The target is the heterocyst frequency control protein PatD, from Cyanobacteriota.

Target sequence: MLTENQVQTVELFQKMIADLDFTDRIELHQKIRSLQKFFQDEIQSIQSDEYQVHSVLVEINKQMRLLSMDGMFLQTARQANTIETRVKQIRDRIKLLAQYCLVILGTEPD

Starting binder: DEEFEEDIEQLKRMLPVVEEFFSKTEDPAIKEAIRAIKRLIKEARDDGNNEEALDGAGHILQRIMYVLFERGDNPEEFFERVQAIQ

All the structures and binding effects described here come from computation, and none is a laboratory measurement.

## Trial 1: helices 3 and 4

How does a binder carrying L54K, L61M, F79Y and Q83L stack up against the current lead, our starting design? Far behind it in predicted binding.

In the lead, L54 grazes the target's T76 and R78, L61 rests on its F73, F79 lies against its R65 and S68, and Q83 hydrogen-bonds to its Q40. The variant cannot be placed reliably, so we cannot tell which mutation is responsible.

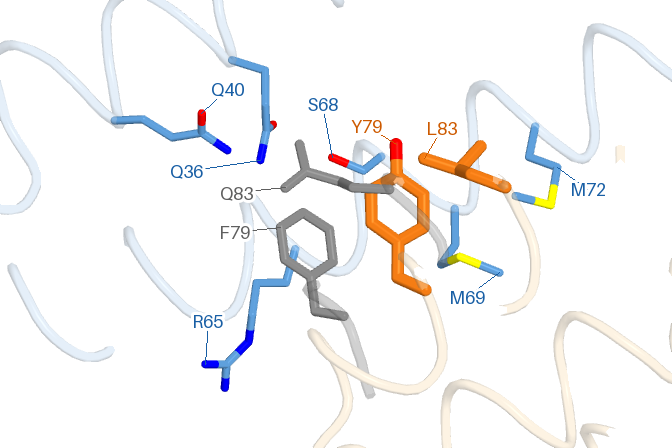
F79Y and Q83L near target Q40, R65 and S68, with old side chains gray, new ones orange and target residues blue. The close-ups each come from a single predicted structure, whose polar contacts are dashed; the description keeps to bonds found in a majority of the models.

## Trial 2: positions 63 and 76

What is the verdict on R63N with E76D? Neutral, by prediction, so the lead stays.

Binder position 63, on helix 3, makes no lasting contact either way. On helix 4, the shorter aspartate gives up E76's packing against target R65 but keeps the salt bridge, which suggests that the packing adds little.

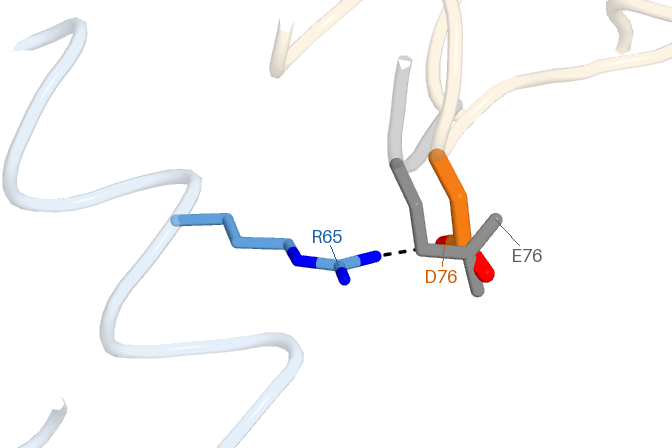
E76D beside target R65.

## Trial 3: positions 55, 58, 69 and 79

Would the binder bind better or worse after D55T, G58W, F69D and F79Q? Much worse, the prediction says.

The binder's D55, on helix 3, hydrogen-bonds to target T82 and to the loop backbone at target R78 and Q79. Backbone NH groups make good partners for a carboxylate, and threonine loses these bonds. The binder's new W58 meets target F73 and T76, D69 pairs with target R65, and Q79 leaves target S68. Meanwhile, binder helix 1 loses contacts, perhaps displaced by the tryptophan.

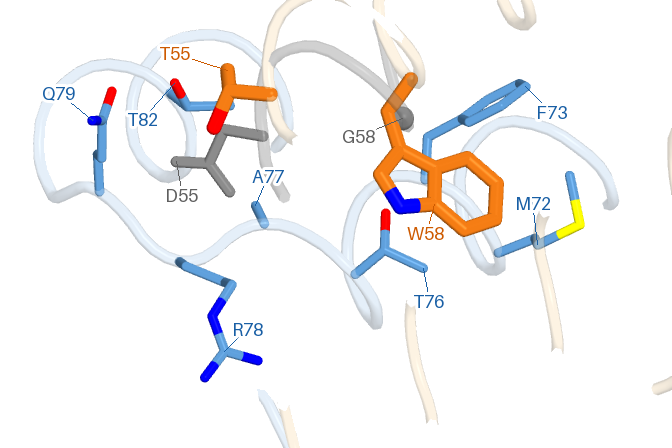
D55T and G58W near target F73, T76, R78, Q79 and T82.

## Trial 4: helices 1 and 3

Are F4E, M14H, D55E and E70W likely to harm binding? Yes, severely, according to the prediction.

No dependable pose emerges. The lead's F4 leans on target R78, its M14 on target M72 and F73, and its E70 pairs with target K62. Glutamate keeps D55's charge but may be too long for its hydrogen bonds, though the accompanying mutations could also explain the result.

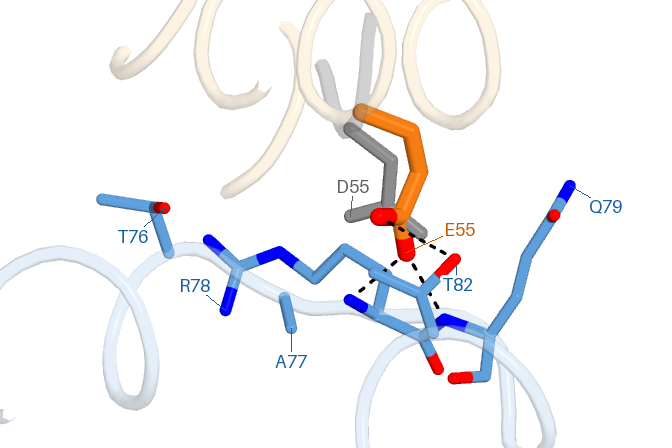
D55E beside target R78, Q79 and T82.

## Trial 5: positions 3, 7, 55 and 62

How does the E3R, D7Y, D55Q and Q62W variant compare with the current lead? It is predicted to trail badly.

Again the pose is uncertain. The binder's E3, D7 and D55 all engage target R78, while its Q62 touches target F73. Removing those acids and adding an arginine plausibly makes the binder a poor match for the positive R78.

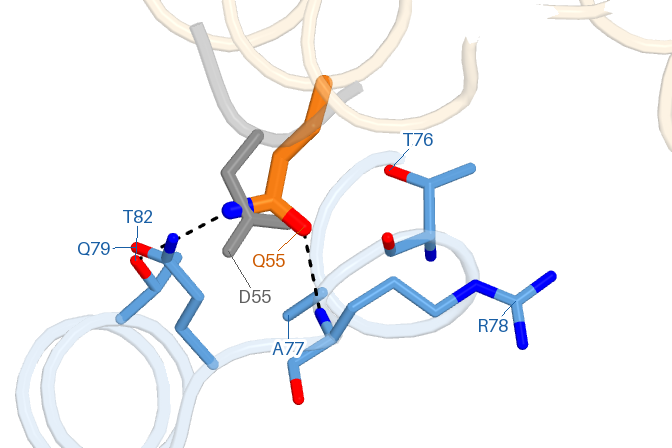
D55Q beside target R78, Q79 and T82.

## Trial 6: positions 4, 66, 70 and 83

And the verdict on F4V, Y66F, E70D and Q83K? Strongly detrimental to predicted binding.

The binder's F66 still sits against target L66 and M69 but lacks the hydroxyl that bonded to target D70. Its D70 keeps the salt bridge to target K62, but V4 only brushes target R78, K83 loses the bond to target Q40, and L11 leaves target F73. These losses may add up.

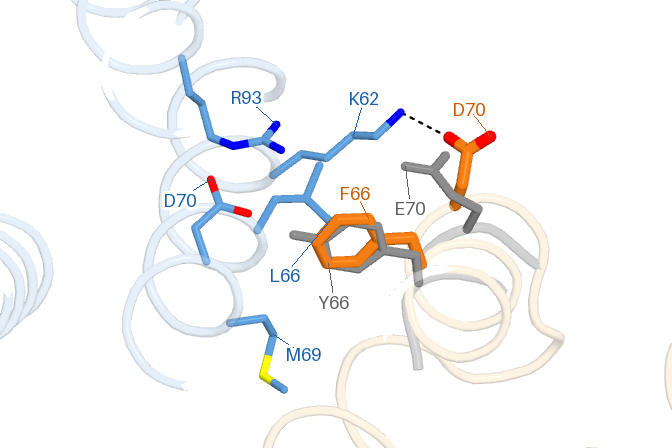
Y66F and E70D near target K62, L66, M69 and D70.

## Trial 7: positions 14, 58, 66 and 86

Should we expect better or worse binding after M14I, G58S, Y66F and Q86M? Worse, apparently.

The binder's I14 keeps target M72 but misses F73, and its F66 loses target M69 and D70. Its S58 gains target F73 and its terminal M86 gains target M69, evidently without making up the difference. The missing tyrosine hydroxyl is again a suspect.

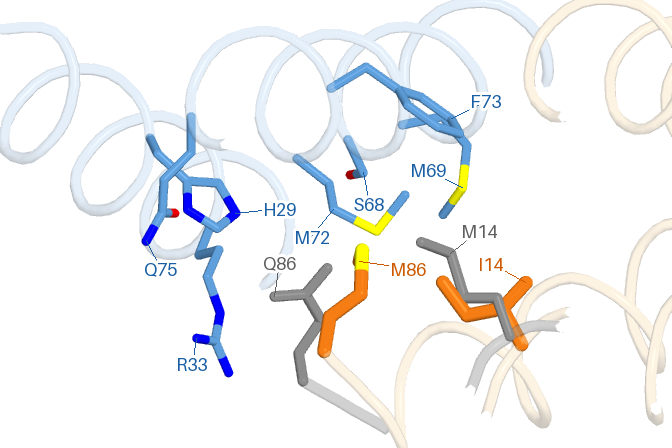
Q86M and M14I near target M69, M72 and F73.

## Trial 8: positions 4 and 55

Is F4W with D55Y likely to be harmful? Yes, a large loss of binding is predicted.

The variant finds no convincing pose. Both binder positions face target R78, and both grow bulkier. Tyrosine probably cannot reproduce aspartate's compact hydrogen bonding to the loop, although the tryptophan may share the blame.

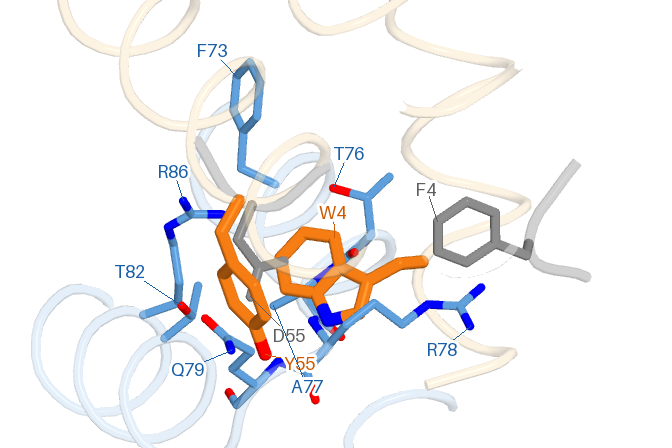
D55Y and F4W laid onto the earlier design's pose, near target R78, Q79 and T82.

## Trial 9: positions 3, 7, 65 and 79

Where do E3R, D7N, M65I and F79V leave the binder against the current lead? Roughly level in the prediction, and they are not kept.

The binder's R3 and N7 give up their bonds to target R78, but its D1 and E51 form salt bridges there instead, suggesting that neighboring acids can cover for each other. Binder I65 preserves methionine's contacts with target M69 and F73, and V79 stays on target R65 while trading S68 for M69.

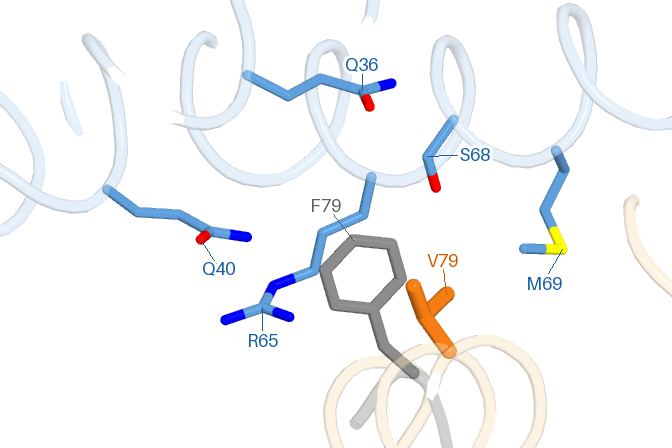
F79V near target R65, S68 and M69.

## Trial 10: positions 7 and 59

What verdict do D7A and H59D receive? Beneficial, as modelled, and this variant becomes the current lead.

The binder's H59, on helix 3, only skimmed target R86, whereas aspartate forms a salt bridge with it. Binder A7 loses the bridge to target R78, but E3 takes that over. Binder Q10 and L11 now join A7 against target T76, perhaps because alanine lets helix 1 settle closer. Either mutation could supply the gain.

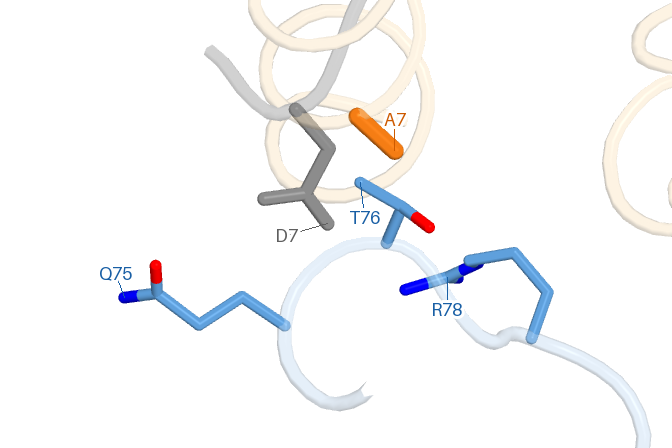
D7A beside target T76 and R78.

## Trial 11: positions 4, 69, 79 and 85

Would the new lead bind better or worse with F4Y, F69E, F79V and I85V? Neither: predicted binding is similar, so it stays unchanged.

The binder's E69 still lies against target L66 and M69, and swaps packing on target R65 for a salt bridge, so a ring seems unnecessary here. Binder Y4 grazes target R78 as phenylalanine did, while the smaller V79 and V85 let go of target S68 and M72, respectively.

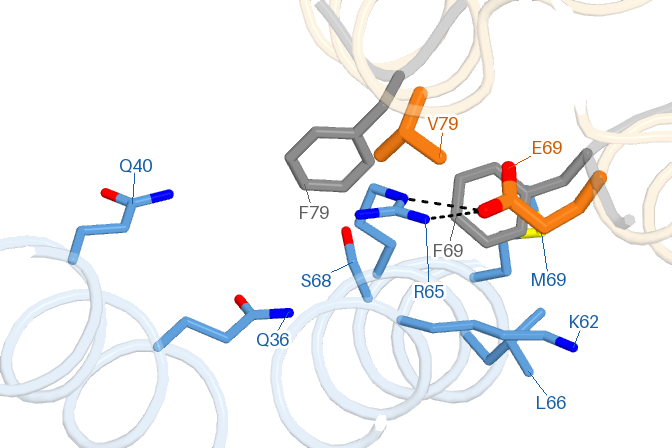
F69E and F79V near target R65, L66, S68 and M69.

## Trial 12: positions 61, 69, 70 and 86

Are L61V, F69L, E70K and Q86M likely to hurt? Yes, predicted binding falls sharply.

The binder shifts, and its helix 1 loses contacts with target T76 and R78. Binder V61 keeps target F73, but L69 moves from target R65 and M69 toward K62, and K70 and M86 hold no lasting contact. Lysine at binder position 70 may be repelled by target K62.

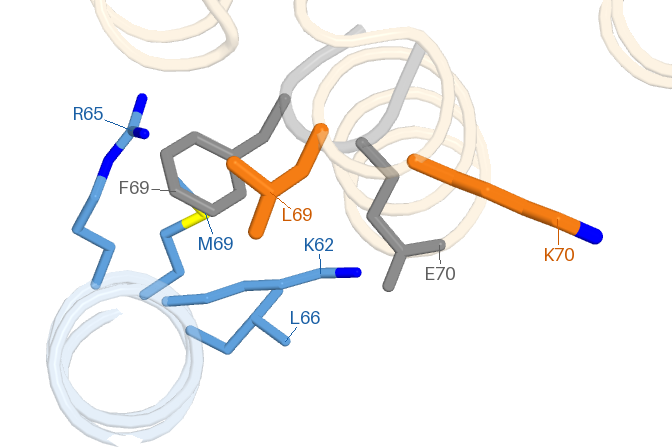
F69L and E70K near target K62, R65, L66 and M69.

## Trial 13: positions 3 and 65

How does E3Q with M65E measure up against the current lead? Far behind it, by prediction.

No trustworthy pose remains. The lead's E3 pairs with target R78, and its M65 nestles against target M69 and F73. Since trial 9 tolerated losing E3, the likelier cause is glutamate's charge on that hydrophobic patch.

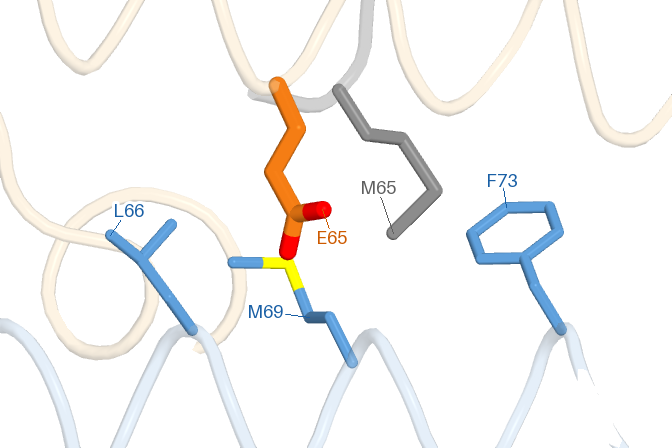
M65E laid onto the earlier design's pose, near target L66, M69 and F73.

## Trial 14: positions 14, 59, 69 and 78

The verdict on M14L, D59H, F69L and F78L? Computed to be neutral, so the lead stands.

The binder's L14 keeps target M72 and F73, its L69 keeps target L66 and M69, and its L78 drops only a glancing contact. Restoring H59 removes the salt bridge to target R86, but binder Q62 now hydrogen-bonds there, which may compensate.

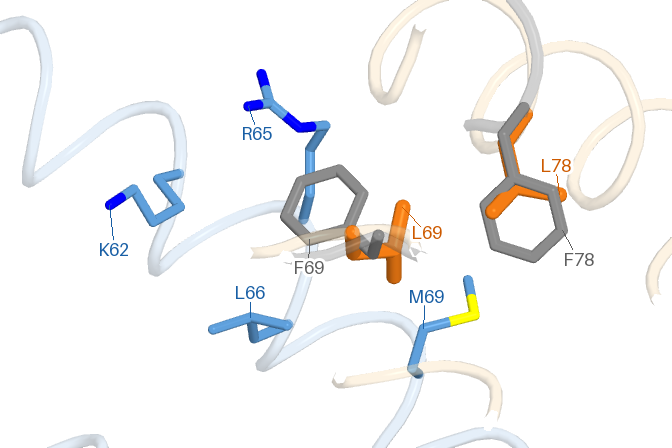
F69L and F78L near target R65, L66 and M69.

## Trial 15: positions 58, 62, 79 and 83

Does binding get better or worse with G58N, Q62V, F79Y and Q83S? It is expected to be far worse.

The binder's N58 adds hydrogen bonds to target T76, R86 and the F73 backbone, while its V62 loses one to target Q89. Binder Y79 keeps phenylalanine's partners, and S83 loses a faint touch on target Q40. The contacts do not explain so large a drop.

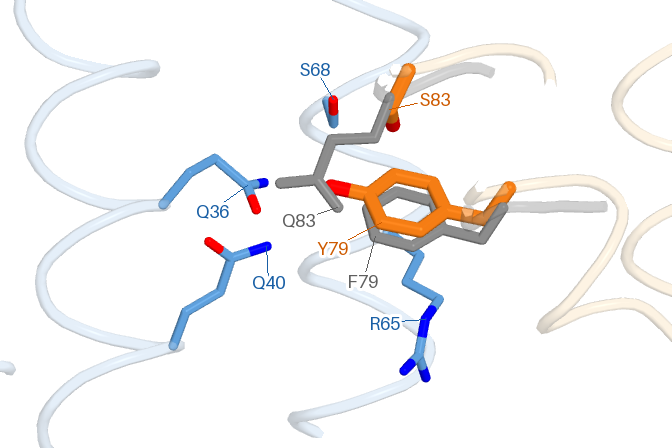
F79Y and Q83S near target Q40, R65 and S68.

## Trial 16: positions 16, 65, 69 and 85

Are P16A, M65I, F69L and I85L likely to be harmful? No, they are predicted to help, and all are carried forward.

The binder's I65 holds target M69 and F73. Its smaller L69 keeps only target L66, while binder F79 and V82 move onto target M69, and L85 eases off target M72. Binder position 16 stays clear of the target, but replacing proline may steady helix 1. No single mutation can take the credit.

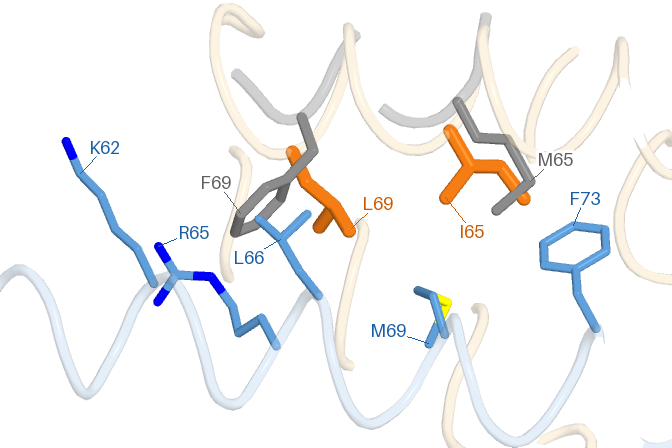
F69L and M65I near target L66, M69 and F73.

## What PatD wants from a binder

The best design overall carries D7A, P16A, H59D, M65I, F69L and I85L: DEEFEEAIEQLKRMLAVVEEFFSKTEDPAIKEAIRAIKRLIKEARDDGNNEEALDGAGDILQRIIYVLLERGDNPEEFFERVQALQ

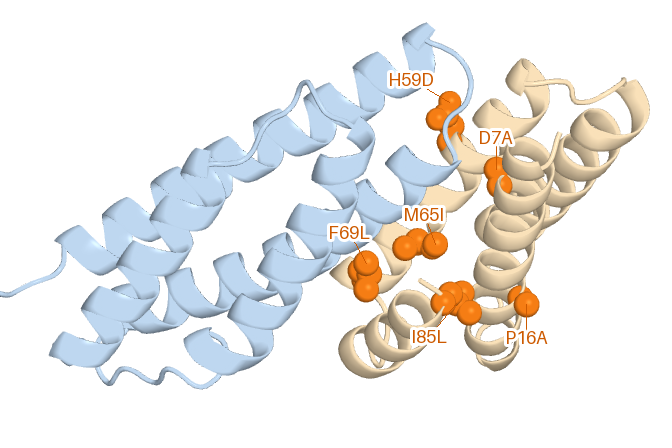
The final complex, with the target pale blue, the binder pale orange and side chains that differ from the start as orange spheres.

The predictions favor hydrophobic cover for the target's L66, M69, M72 and F73. On the binder, that means leucine at 11 and 61, methionine or leucine at 14, methionine or isoleucine at 65, and phenylalanine or valine at 79. Position 69 is more forgiving, accepting phenylalanine, leucine or glutamate.

They also favor specific polar partners: binder D55 for the target's R78–Q79 backbone and T82, binder Y66 for target D70, nearby acids for target R78, and a partner such as binder D59 or Q62 for target R86.

Above all, the predictions argue against replacing the binder's D55 or putting a charge at its position 65. Variants that replaced binder G58, L61, Q62, Y66, E70 or Q83 also consistently fell behind, though always with other mutations present, so each is a caution rather than a rule.